User: The target is an NTP pyrophosphohydrolase MazG-like domain-containing protein.

Target sequence: MNRDFSSDSMKHYQKRVDEWINKFEEGYWSPLAQFAALIEEIGELAKIINHYEKVKPLKLNEVKYENFAALEIEFGDILFSIICLANTFNIELGEAIEKTLSKFDKRDIDRWTLKK

Starting nanobody, numbered sequentially: QVQLVESGGGLAKPGGSLRLSCVATGTEFEFSAAGWYRQAPGKDRELVAEISISSITNYADSVKGRFTISRDDAKNAVYLQMSDLKSEDTAVYYCNILIHESRGQPFRKDYYWGQGTRVTVSS

Predicted complex (target, then binder):
Amino acid sequence: MNRDFSSDSMKHYQKRVDEWINKFEEGYWSPLAQFAALIEEIGELAKIINHYEKVKPLKLNEVKYENFAALEIEFGDILFSIICLANTFNIELGEAIEKTLSKFDKRDIDRWTLKK
Amino acid sequence: QVQLVESGGGLAKPGGSLRLSCVATGTEFEFSAAGWYRQAPGKDRELVAEISISSITNYADSVKGRFTISRDDAKNAVYLQMSDLKSEDTAVYYCNILIHESRGQPFRKDYYWGQGTRVTVSS
């Protein structure tokens, strides 16, 4: 059974995010403000990952995060923030990643040893 | 103003059962996730059990098979059924509720904590 994981799915979410943002008077934030918000969400993900991997000890008053619900939410928030930036710059994300993968397939596959 | 009312703690013997309840008041919106944490004397607060908006549950290894978390969205409540209690389960238990919302681009992730309910397991 084959599912269609084409760029149409990414277009769907880019449209849904655009519709959500346009419900609000402020609309899209400036690109710099959006980038700052994205970095904050990435920082929150990093904190959760470091806790699970126990690479960085918690500060004295920090609460341990030992659940996957926080991880799920952070991936959603990061993706939402990336989509907002892409929409602001009129970038179709599905096309962008496909072009990147196609470039890797043509150039880089011939340069490296493949797994059998 | 959001307030969490915890109940159901107390004294139990090893092998016994208790049911903790946490009811959120002062809000009309559903919580996105909830959990029970515990803190024994001289130790950090640790996650015991959690439940997501889609009712996916996760448990600390030390309580798997003995504790069950559940939610009742109509009552804005989360429960922890504790069975086969051990002396190591003695702690203050805290309810935690996450409310996650957006107004366009800004996210609000607000965590609310109960004041705690004491569970003591001793012979």

Reply: All structures and binding outcomes here are computed predictions, not experimental measurements.

User: Is the Q105P design a stronger or weaker binder than the starting nanobody?

Reply: Neither, it is predicted to be about on par. In CDR3, glutamine packs against target I21, W29, Q34 and C84 and hydrogen-bonds to the W29 backbone. Proline trades these for packing on target F80, while binder Y111 gains a hydrogen bond to target N67, perhaps compensating. The start remains the reference.

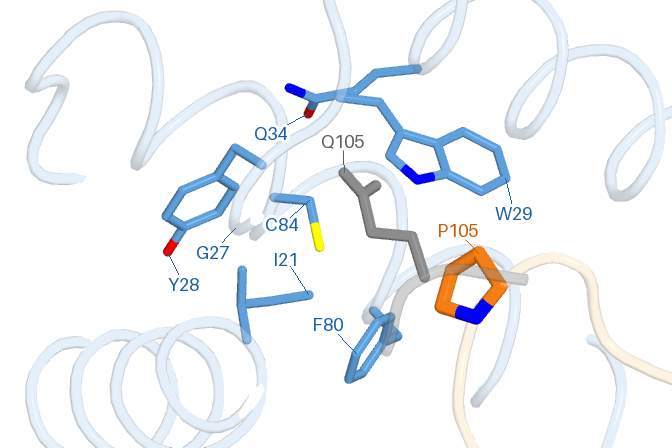
Q105P, with the old side chain gray, the new one orange and target residues, including W29 and F80, blue. The close-ups each come from a single predicted structure, whose polar contacts are dashed; the discussion ignores those that don't recur across predictions.

User: Does K109Y improve binding, or is it a liability?

Reply: It's a predicted liability. This CDR3 lysine forms salt bridges with target E41, E44, E74 and D77. Losing its charge probably hurts, but the design cannot be placed confidently, so tyrosine's contacts are unknown.

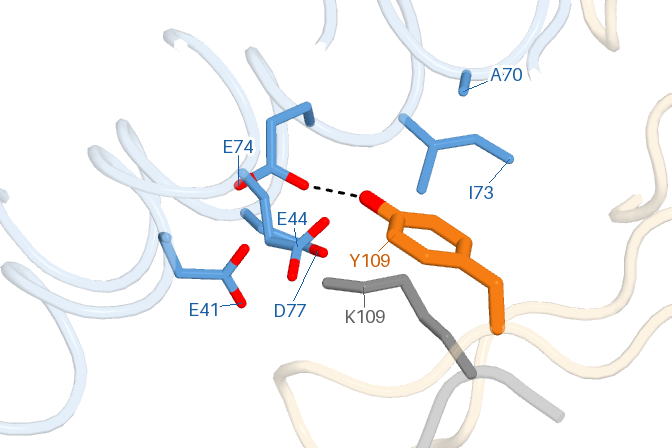
K109Y near target E41, E44, E74 and D77.

User: Summarise what F107L does to binding.

Reply: Predicted binding is enhanced. Both side chains at this CDR3 position rest against target D77 and F80. The contacts don't explain the gain, though the smaller leucine may fit the helix surface better. This design becomes the reference.

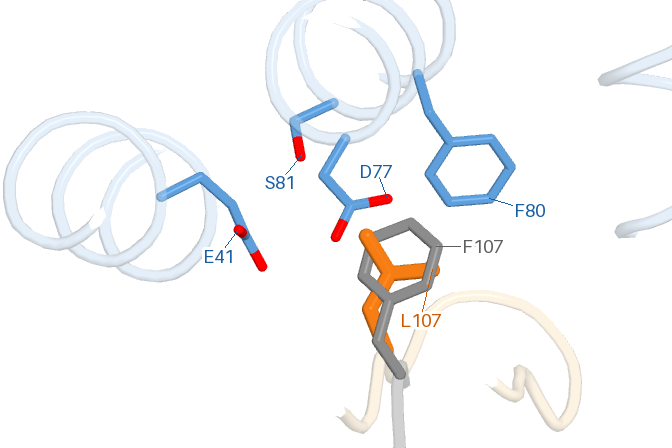
F107L beside target D77 and F80.

User: Is G35W+Q105M predicted to bind more strongly?

Reply: Yes, it appears to. In CDR1, glycine has no steady contact, whereas tryptophan hydrogen-bonds to target N67 and packs on A69. Methionine gives up glutamine's hydrogen bonds but keeps the packing on target W29, Q34 and C84 and adds I21 and Y28, a largely nonpolar patch that plausibly suits it. Binder L47 also meets target E66. Neither mutation can be credited alone, and both join F107L in the reference.

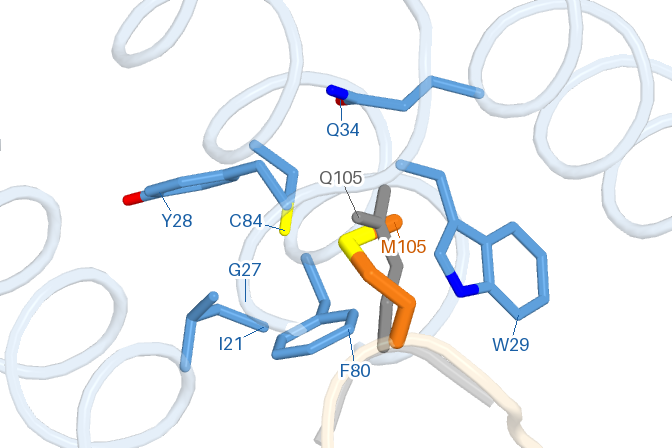
Q105M among target I21, Y28, W29, Q34 and C84.

User: Evaluate L107P: better, worse or equivalent?

Reply: Worse, by prediction. Proline still touches target D77 and F80, but the backbone hydrogen bond from binder G104 to target W20 disappears. Proline's rigidity may distort CDR3, outweighing new packing on target A70 and I73.

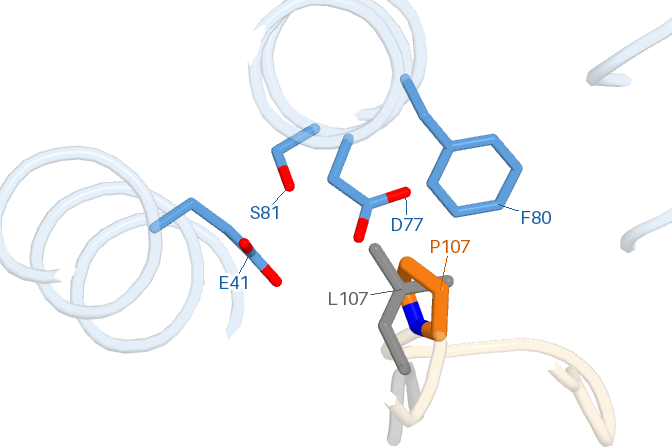
L107P beside target D77 and F80.

User: Say we put K109Y into the current reference. Gain, loss or no real change?

Reply: A predicted loss. Tyrosine packs against and hydrogen-bonds to target E41 and D77, but all of lysine's salt bridges go. Binder L98, H100 and G104 also lose contacts. Neutral hydrogen bonds seem a poor substitute for a positive charge in this acidic cluster.

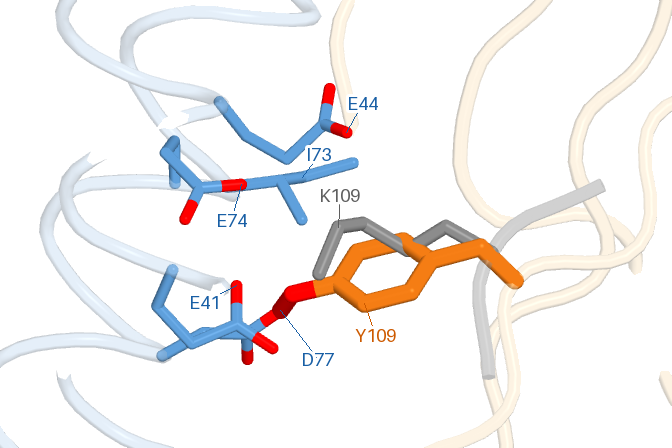
K109Y facing target E41, E44, E74 and D77.

User: Is I56F stronger or weaker than the reference?

Reply: Neither, the prediction is about level. Isoleucine and phenylalanine both lean on target F68 from CDR2, so an aromatic ring seems to add little. I56 stays.

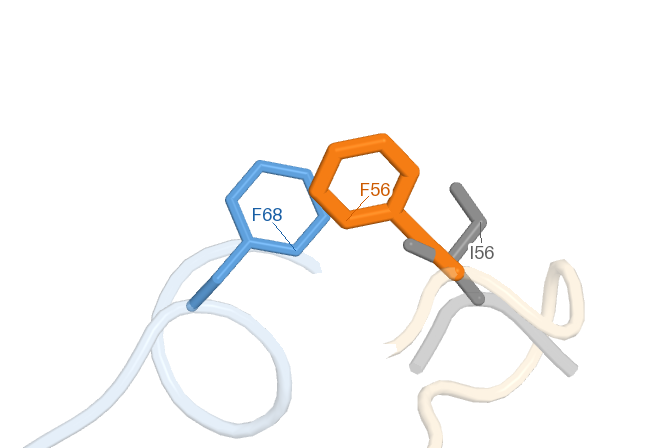
I56F beside target F68.

User: Does I51Y help or hinder binding?

Reply: It's predicted to be neutral. Either CDR2 side chain only grazes target A69, which probably explains the indifference. Binder W35 and K109 pick up packing on target A70 and I73 respectively, without evident benefit.

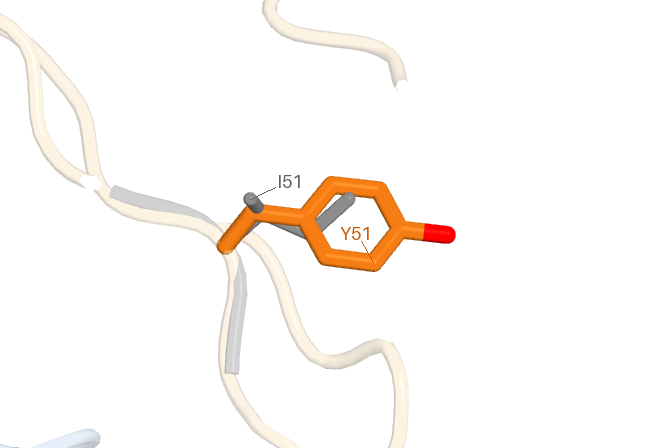
I51Y, with no target residue close enough to be drawn.

User: What is the consequence of L107R?

Reply: Predicted binding is essentially unaltered. Arginine keeps the packing on target F80, forms a salt bridge with D77, and hydrogen-bonds to S81 and the D77 backbone. Binder L47, H100 and G104 lose contacts, which may cancel those gains. Leucine stays.

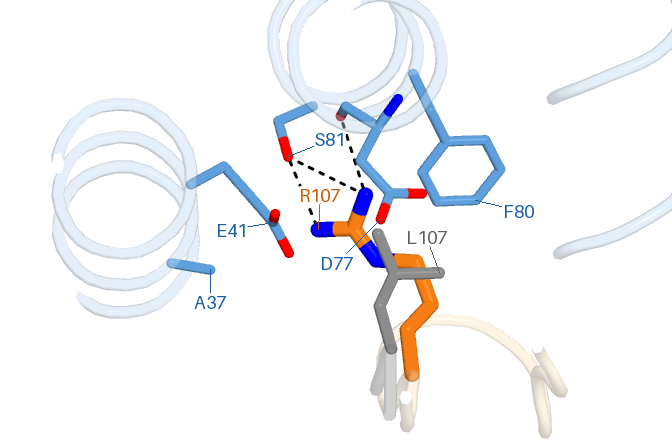
L107R near target D77, F80 and S81.

User: Is E50N+S52L expected to bind more strongly?

Reply: No, it appears weaker. In CDR2, E50 packs on target N67 and F68 and hydrogen-bonds to the backbone of F68 and A69, while the shorter asparagine only brushes A69. Leucine keeps serine's packing on target F68 and A69 but cannot hydrogen-bond to E72. The link from binder G104 to target W20 also goes. Either mutation could be responsible.

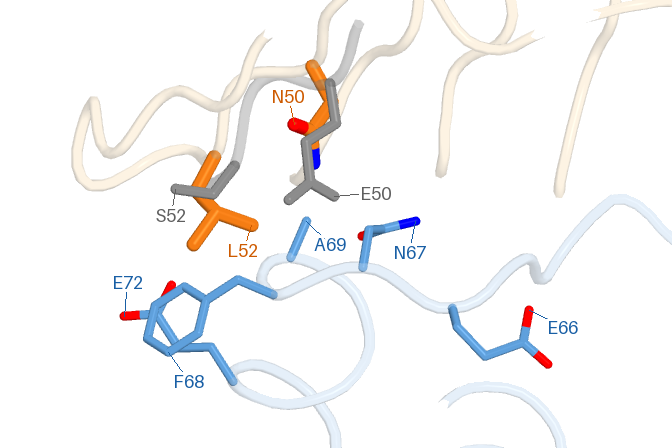
E50N+S52L near target N67, F68, A69 and E72.

User: How does I56S+L107N rate: better, worse or equivalent?

Reply: Far worse in the prediction. Serine hardly reaches target F68, and asparagine only skims E41, D77 and F80. Binder S102 also lets go of target W20, and M105 shifts from target Y28 toward F80. Removing two hydrophobic contacts together is a likely cause, though their shares cannot be separated.

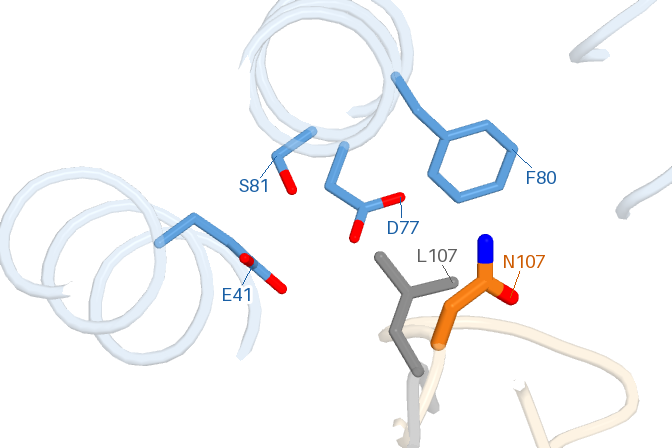
L107N near target E41, D77 and F80.

User: Suppose we make W35G+S102A. Gain, loss or no real change?

Reply: A loss is predicted. Returning to glycine removes tryptophan's contacts with target N67 and A69. In CDR3, alanine still packs on target W20 but lacks serine's hydrogen bond to it. Binder R103 gains packing on target F24, apparently too little to compensate. The result fits a useful role for W35 without isolating it.

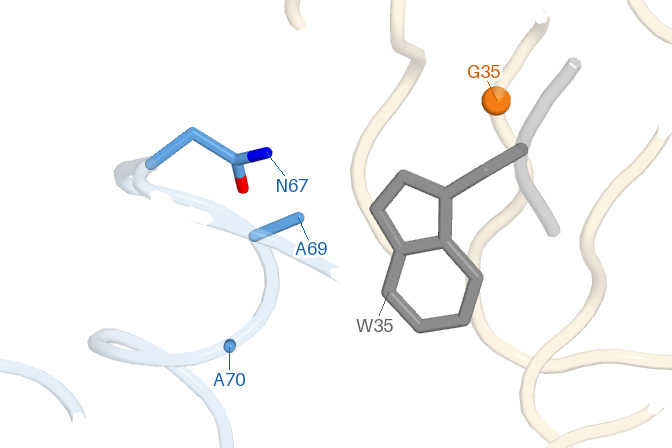
W35G near target N67, A69 and A70.

User: Is E50Y a stronger or weaker binder than the reference?

Reply: Weaker, as modelled. Tyrosine packs along target Y65, E66, F68 and A69 and hydrogen-bonds to the Y65 backbone, but loses glutamate's bonds to the F68 and A69 backbone. Asparagine lacks those too, suggesting they matter more than broad contact.

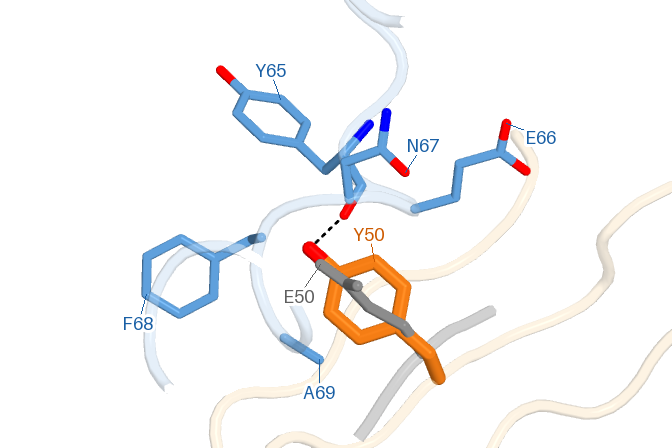
E50Y along target Y65, E66, N67, F68 and A69.

User: Is S52Y an improvement or a liability?

Reply: A liability, the prediction says. Tyrosine packs on target A69 and bonds to its backbone, but gives up serine's contacts with F68 and E72. Binder E50 also loses target F68, and L47 loses E66. With the leucine design, this suggests a small polar residue fits best.

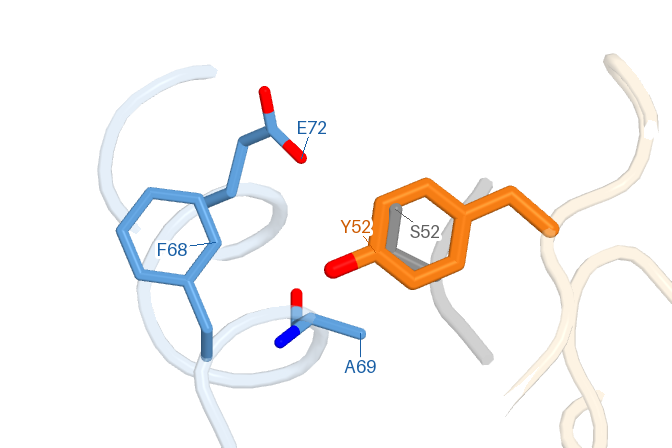
S52Y near target F68, A69 and E72.

User: Sum up the effect of R103Y.

Reply: Computed binding is about unchanged. Arginine and tyrosine alike sit at the fringe of target W20 and F24, so this CDR3 side chain seems to contribute little here. R103 stays.

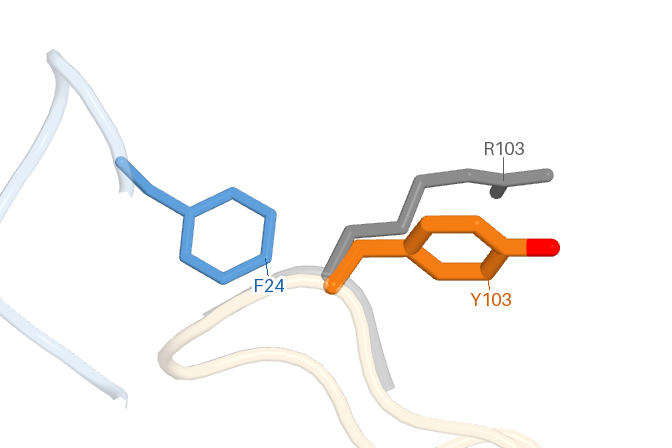
R103Y near target F24.

User: Does S54F+L98I look like a stronger binder?

Reply: No, it is predicted to be weaker. In CDR2, phenylalanine replaces serine's hydrogen bond to target E72 with packing, while binder S52 loses its packing on target F68 and I53 loses E72. In CDR3, isoleucine packs on target I73 as leucine does. The contacts point toward S54F, but neither mutation is tested alone.

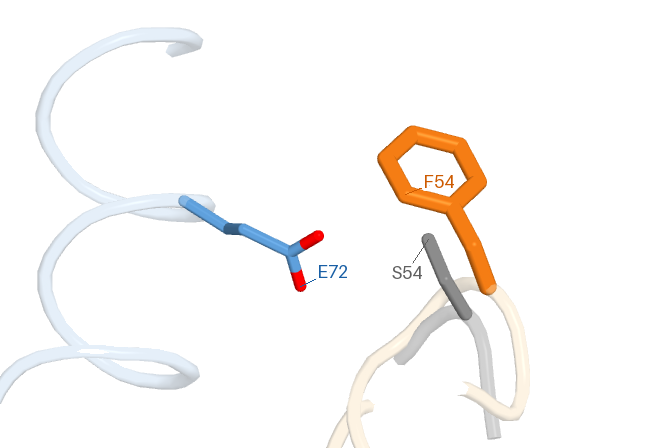
S54F beside target E72.

User: Evaluate P106L against the reference.

Reply: A better binder, by prediction. Both residues pack on target W29. Binder R103 now packs on target F24 and forms a salt bridge with E26, while S102 releases target W20. Replacing proline may let CDR3 settle differently against the target loop. P106L joins the reference.

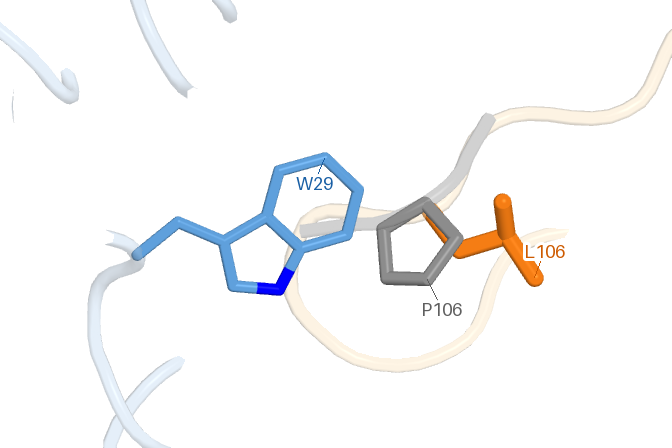
P106L beside target W29.

User: Say we add I56F to this reference. Gain, loss or no real change?

Reply: No real change is predicted. Phenylalanine again takes over isoleucine's packing on target F68, suggesting either hydrophobic side chain serves. I56 stays.

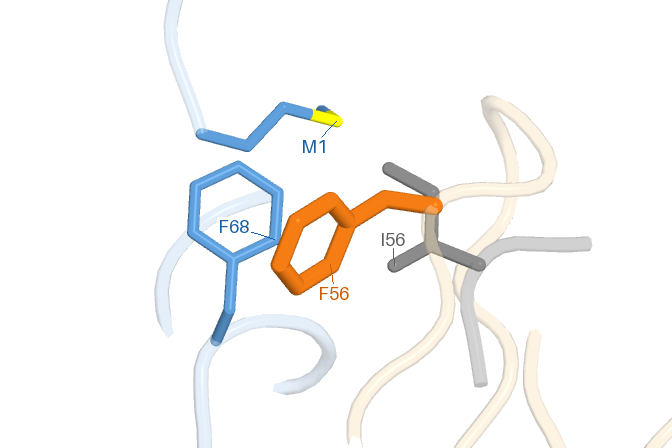
I56F near target M1 and F68.

User: Which design is best overall, and what does this target want?

Reply: The best carries G35W+Q105M+P106L+F107L. It is predicted to bind far better than the start, with moderate confidence in the modelled interface.

Its sequence: QVQLVESGGGLAKPGGSLRLSCVATGTEFEFSAAWWYRQAPGKDRELVAEISISSITNYADSVKGRFTISRDDAKNAVYLQMSDLKSEDTAVYYCNILIHESRGMLLRKDYYWGQGTRVTVSS

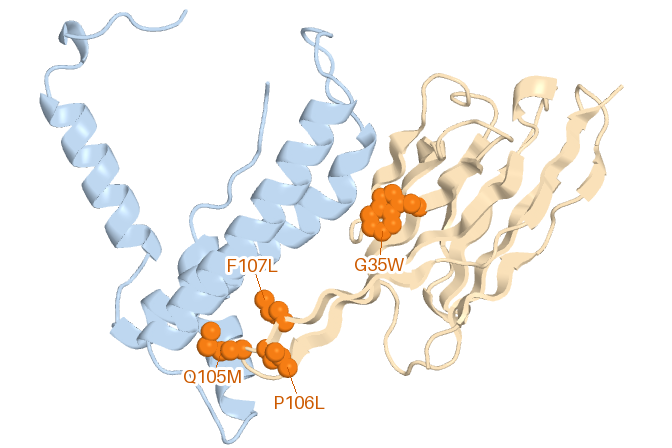
The final complex, with the target pale blue, the binder pale orange and side chains that differ from the start as orange spheres.

In CDR3, the predictions favor a positive charge at binder 109 facing target E41, E74 and D77, and leucine at 106 on target W29. At binder 107, against target D77 and F80, they favor leucine, with arginine comparable. Methionine at 105, among target I21, Y28, W29, Q34 and C84, is favored jointly with CDR1 tryptophan at 35 on target A69. Binder L98, H100 and G104 add contacts with target I73, D77 and W20 respectively.

In CDR2, they favor glutamate at 50 bonding to the target backbone around A69, small serines at 52 and 54 bonding to target E72, and a hydrophobic residue at 56 on target F68. The support for S54 and against a polar 56 comes only from paired mutations.

The predictions argue against tyrosine at 109, proline at 107, bulky replacements at 50, 52 and probably 54, and making 56 and 107 small and polar together.